User: This site on an mRNA interferase mixes aromatic and proline surfaces with charged side chains and exposed backbone. How can an antibody Fv cover the greasy parts while satisfying the polar ones?

Target: MDYQWNIFWADLNPVKGSEQAGIRPVLVVSEEAVNQALPIVTVLCITSLKPGRKIYPIEVMLTPEDSHLPQSSIVMAHQVRSISKDRLTGKCGYIDNDVCKEKIKNVIRLYLDLL

Starting Fv: VH: QVQLVQSGAEVKKPGASVKVSCKAFGYTFTDYRIHWVRQAPGQGLEWVGWILIGSGKTNYAQKFQGRVTMTRDTSISTAYMELSRLRSDDTAVYYCARLEYDSDREEWSVYWGQGTMVTVSS VL: DIQMTQSPSSVSASVGDRVTIACRASQSIDINLNWYQQRPGKAPQLLIYAARYRPSGVPSRFSGSGSGTDFTLTINSLQPEDFATYYCQQLELQVMTFGGGTKLEIK

Expert: It needs to match both shape and chemistry. All structures and binding outcomes here come from computation, and none is measured. HC and LC mark the antibody's heavy and light chains, each numbered sequentially, and the template is the best design so far.

User: What's the binding verdict on HC W108F with LC D30E?

Expert: Favorable: stronger predicted binding. In CDR-H3, the smaller ring stays against target W9 but leaves P70. In CDR-L1, the longer acid still touches target G90 and hydrogen-bonds to the K91 backbone. These contacts don't explain the gain, and neither mutation can be credited alone. Both enter the template.

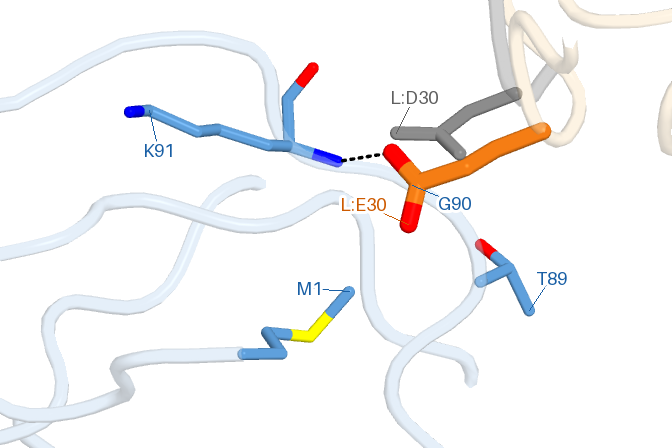
LC D30E is shown near target G90 and K91, with the old side chain gray, the new one orange and target residues blue. Here and below, any dashes link polar atoms that lie close in one sampled model; the description keeps to bonds found in a majority of the models.

User: I'm worried HC S103L might wreck binding. Should I be?

Expert: Yes, binding is predicted to worsen sharply. This CDR-H3 serine hydrogen-bonds to target T47 and S48. Leucine keeps a backbone bond and adds packing against target P25 and I46, but has no hydroxyl. Greasy contact apparently cannot replace that compact polar network.

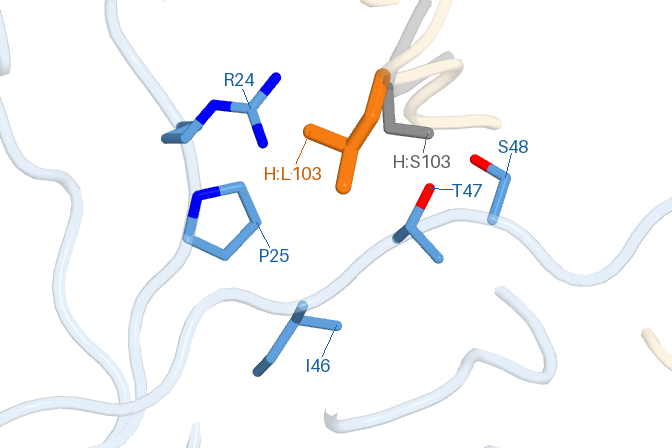
HC S103L is shown with target P25, I46, T47 and S48.

User: Is the mutant with HC R33T, LC E30W and LC Q94V a gain or a loss?

Expert: A predicted loss. In CDR-H1, threonine gives up arginine's hydrogen bonds to the target backbone at P64 and L69, contacting P70 instead. The tryptophan spreads over target M1, F8 and L88 through G90 but loses the K91 bond, while the valine in CDR-L3 lets go of target P70. Any of these could contribute.

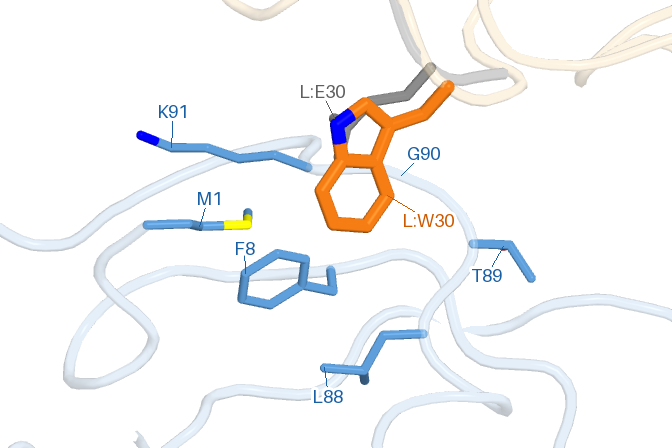
LC E30W is shown with target M1, F8, L88, T89, G90 and K91.

User: Rank HC E106Q against the template: which binds more strongly?

Expert: Neither; they are predicted to be equivalent. Glutamine keeps this CDR-H3 position against target G22 but loses the salt bridge to R24, suggesting that the charge pair adds little. The template keeps glutamate.

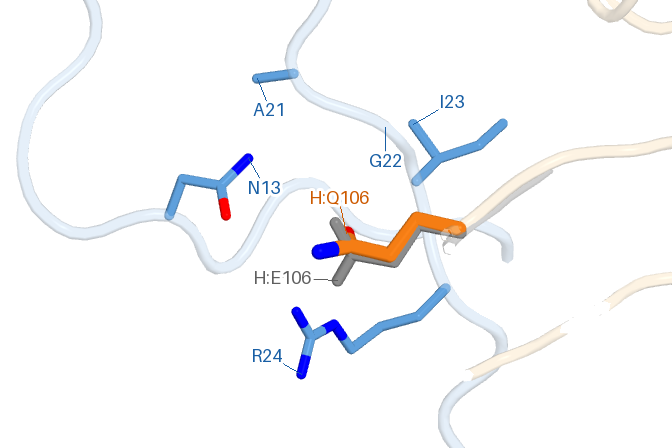
HC E106Q is shown with target G22 and R24.

User: Are HC Y101W, HC S103T and LC N32E together likely to hurt the interaction?

Expert: Yes, they are expected to hurt it badly. In CDR-H3, tryptophan still meets target W9 and P25 but loses tyrosine's R24 contact and bond to the I23 backbone. Threonine preserves the bonds to target T47 and S48. In CDR-L1, glutamate loses asparagine's bond to the target K91 backbone, perhaps leaving a charge poorly paired. The mutations' separate effects are unresolved.

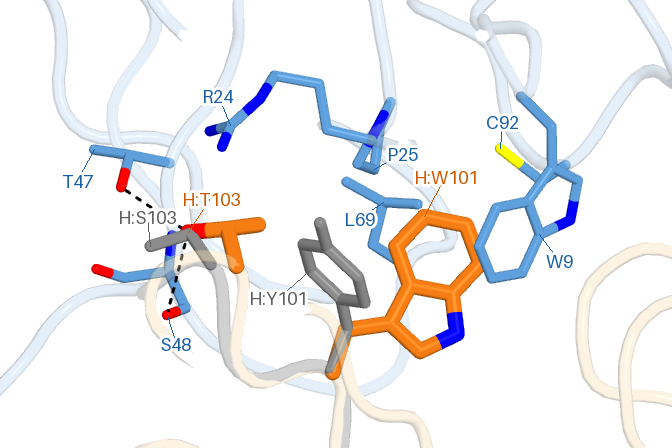
HC Y101W and HC S103T are shown with target W9, R24, P25, T47 and S48.

User: What's the verdict on LC Q94L?

Expert: Unfavorable: much weaker predicted binding. Leucine rests against target P70 just as glutamine does, while neighboring LC L93 loses contact with target G93. That small difference doesn't readily explain so large a drop.

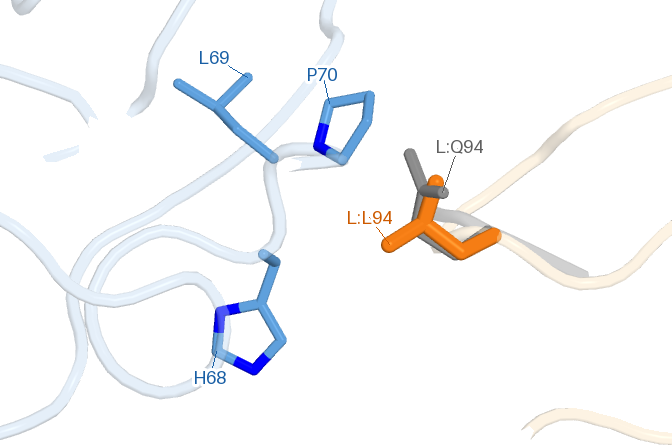
LC Q94L is shown with target H68, L69 and P70.

User: Should I worry about LC L93Y?

Expert: No, it is predicted to leave binding alone. In CDR-L3, tyrosine retains leucine's contacts with target G93 and Y94, reaches K91 and C92, and hydrogen-bonds to K91. The cost of stripping water from polar groups may offset these additions. Leucine stays.

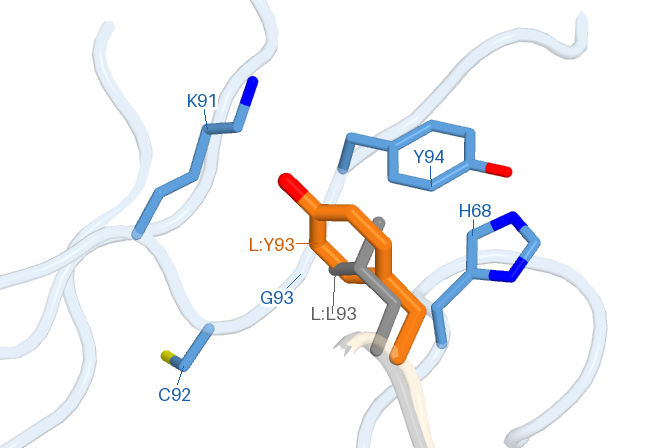
LC L93Y is shown with target K91, C92, G93 and Y94.

User: Is HC E100Q with HC D102Y a gain or a loss?

Expert: A large predicted loss. In the template's CDR-H3, HC E100 only grazes target P70 and Q71, while HC D102 forms a salt bridge with target K50. Removing both acids may cost electrostatic attraction or disturb the loop, but the mutant cannot be placed reliably, so its contacts are unknown.

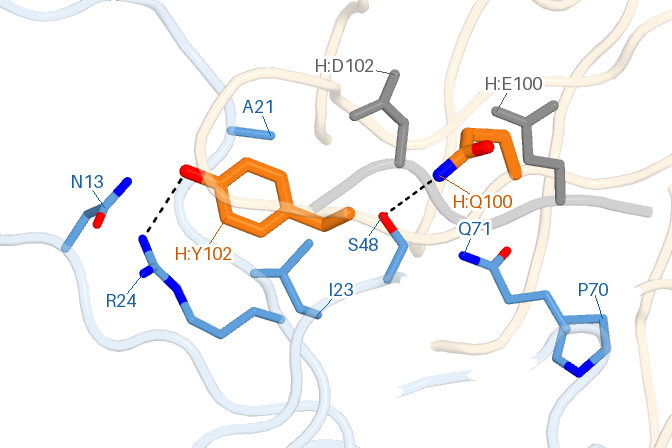
HC E100Q and HC D102Y are shown with target R24, S48, P70 and Q71.

User: Which binds more strongly, LC Y53F or the template?

Expert: Neither; the predictions are about level. The CDR-L2 ring still lies against target G22 and I23 and now also meets Q20 and A21. The hydroxyl seems dispensable, though the template keeps tyrosine.

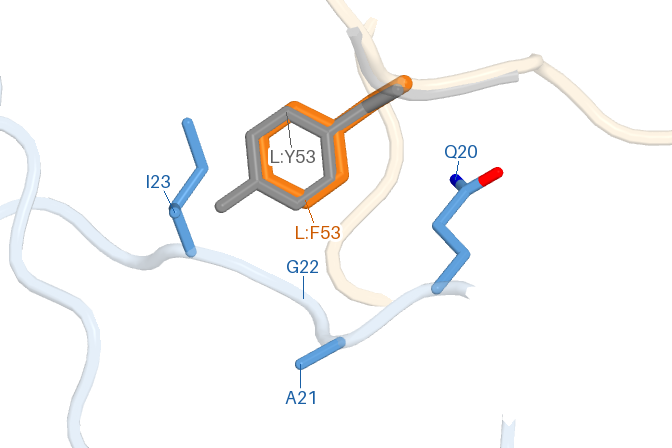
LC Y53F is shown with target Q20, A21, G22 and I23.

User: Is HC Y101D with HC D102E likely to hurt?

Expert: Yes, predicted binding falls steeply. The tyrosine normally covers target W9, R24 and P25, a surface that a small acid probably suits poorly. Glutamate keeps the charge that pairs with target K50 but changes its reach. The mutant's modelled position is too uncertain to show which contacts survive.

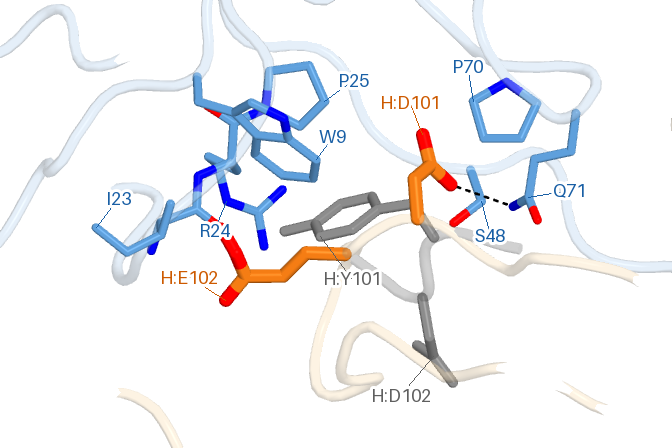
HC Y101D and HC D102E are shown with target W9, R24, P25 and Q71.

User: What's the binding verdict on LC I29D?

Expert: Favorable: stronger computed binding. This CDR-L1 isoleucine has no consistent target contact, whereas aspartate touches target M1. LC E30 gains contact with M1 too, plus a backbone-to-backbone bond with target K91, and LC Y49 reaches target W9. Meanwhile, HC D31 loses bonds and packing at target S72. The benefit may therefore come from the whole interface settling differently. LC I29D joins the template.

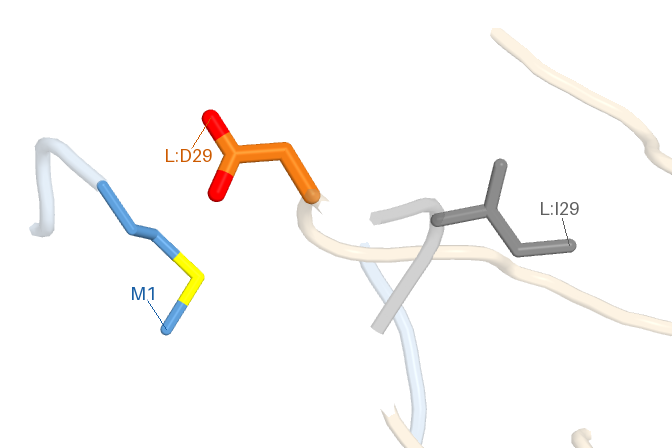
LC I29D is shown near target M1, with the old binder laid onto the new pose.

User: I'm worried about HC Y101L. Should I be?

Expert: Yes, binding is predicted to worsen. Leucine keeps target W9 and P25 and adds P70, but loses the R24 contact and the I23 backbone bond. HC S103 also loses a bond to target S48, although new backbone bonds form nearby. A broad aromatic ring seems to fit here better.

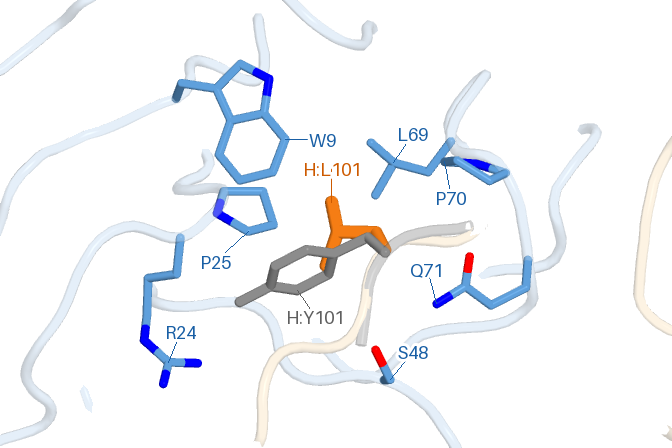
HC Y101L is shown with target W9, R24, P25 and P70.

User: Is HC Y101L a gain or a loss when combined with LC Y53T and LC L93Y?

Expert: A predicted loss again. The leucine makes the same trade as before. Threonine only brushes target I23, where the old ring covers I23 and T89. The new CDR-L3 tyrosine adds a bond to target N6 and contact with Y94, apparently too little to compensate.

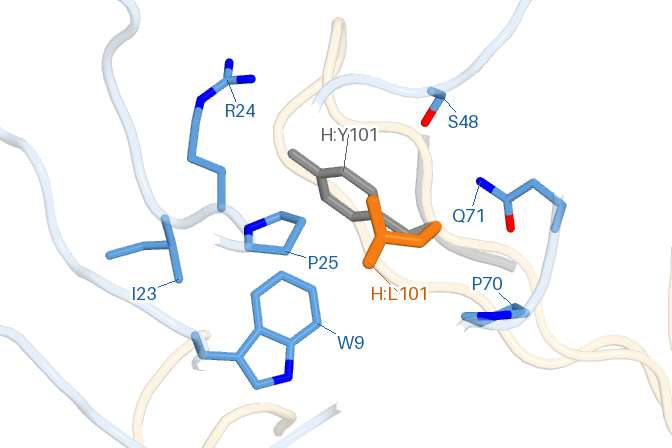
HC Y101L is shown with target W9, I23, R24, P25 and S48.

User: Rank HC Y32L with HC F108L against the template.

Expert: The template is predicted to bind more strongly. The CDR-H1 leucine loses tyrosine's packing against target Q71 and scarcely reaches P70. The CDR-H3 leucine still meets target W9, but without a flat aromatic face. Losing either ring could be responsible.

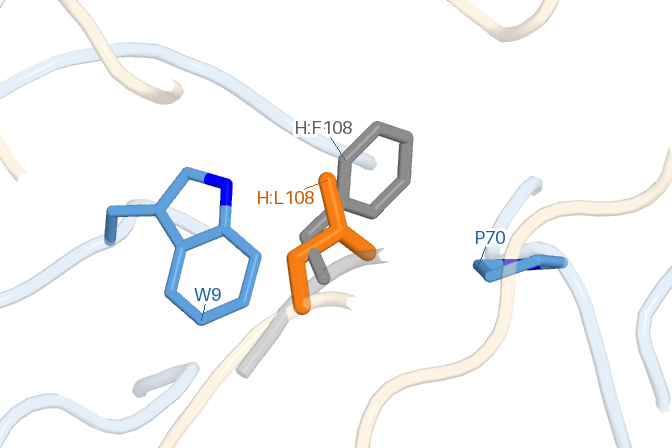
HC F108L is shown with target W9 and P70.

User: Are HC Y101W, LC E30I and LC Q94M likely to hurt the interaction?

Expert: No, together they are predicted to help. Tryptophan loses the target I23 bond but keeps W9, R24 and P25 and extends to I46, T47 and S48. Isoleucine retains target M1, F8 and the K91 backbone bond while adding L88, T89 and G90. Methionine trades a bond to the target H68 backbone for packing against L69 and P70. Broader nonpolar coverage plausibly helps, though no single mutation can claim the gain. All three enter the template.

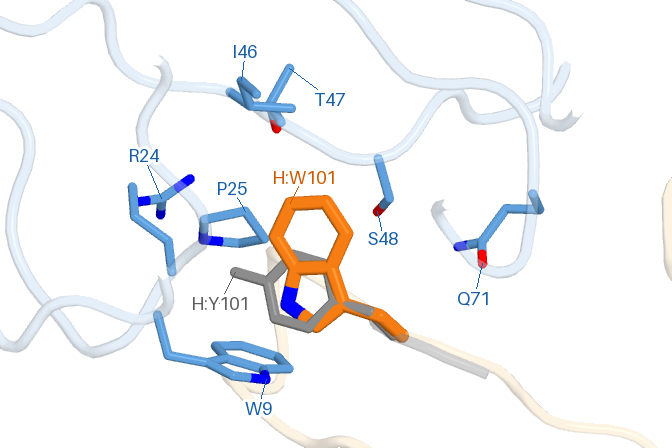
HC Y101W is shown with target W9, R24, P25, I46, T47 and S48.

User: Which design comes out best overall?

Expert: The one carrying HC Y101W and W108F with LC I29D, D30I and Q94M, relative to the start. It is predicted to bind far more strongly than the starting Fv, with a confidently modelled interface.

Final Fv: VH: QVQLVQSGAEVKKPGASVKVSCKAFGYTFTDYRIHWVRQAPGQGLEWVGWILIGSGKTNYAQKFQGRVTMTRDTSISTAYMELSRLRSDDTAVYYCARLEWDSDREEFSVYWGQGTMVTVSS VL: DIQMTQSPSSVSASVGDRVTIACRASQSDIINLNWYQQRPGKAPQLLIYAARYRPSGVPSRFSGSGSGTDFTLTINSLQPEDFATYYCQQLELMVMTFGGGTKLEIK

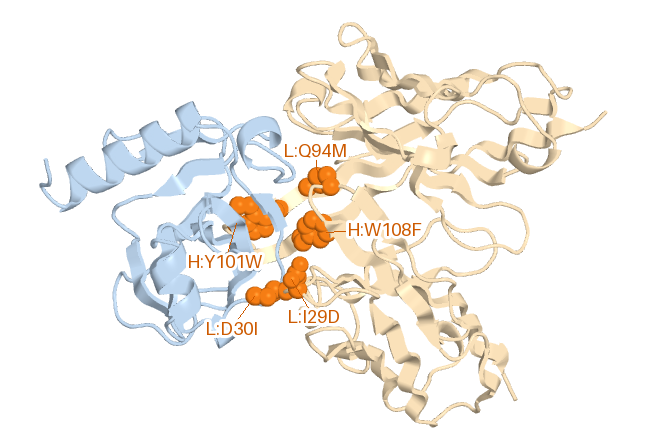
The whole final complex is shown with the target pale blue, the binder pale orange and side chains that differ from the start as orange spheres.

User: So what does this target want from a binder?

Expert: The predictions favor an interface centered on CDR-H3, with an aromatic at HC 101 over target W9, R24 and P25, and phenylalanine at HC 108 against W9. Beside these, they favor a small hydroxyl at HC 103 for target T47 and S48, and retain acids at HC 102 and 104 for target K50. HC Y32 against target Q71 and HC R33 along the target backbone look worth keeping, though neither is changed alone.

On the light chain, they favor aspartate at LC 29 and, in combination, isoleucine at LC 30 near target F8 and L88 with methionine at LC 94 near target L69 and P70. Context matters, since HC Y101W appears in both a predicted gain and a large predicted loss.

They argue against leucine at HC 101, HC 103 or LC 94, and against removing the acids at HC 100 and 102 together. Nonpolar side chains seem to pay only where their shape fits and the important polar contacts survive.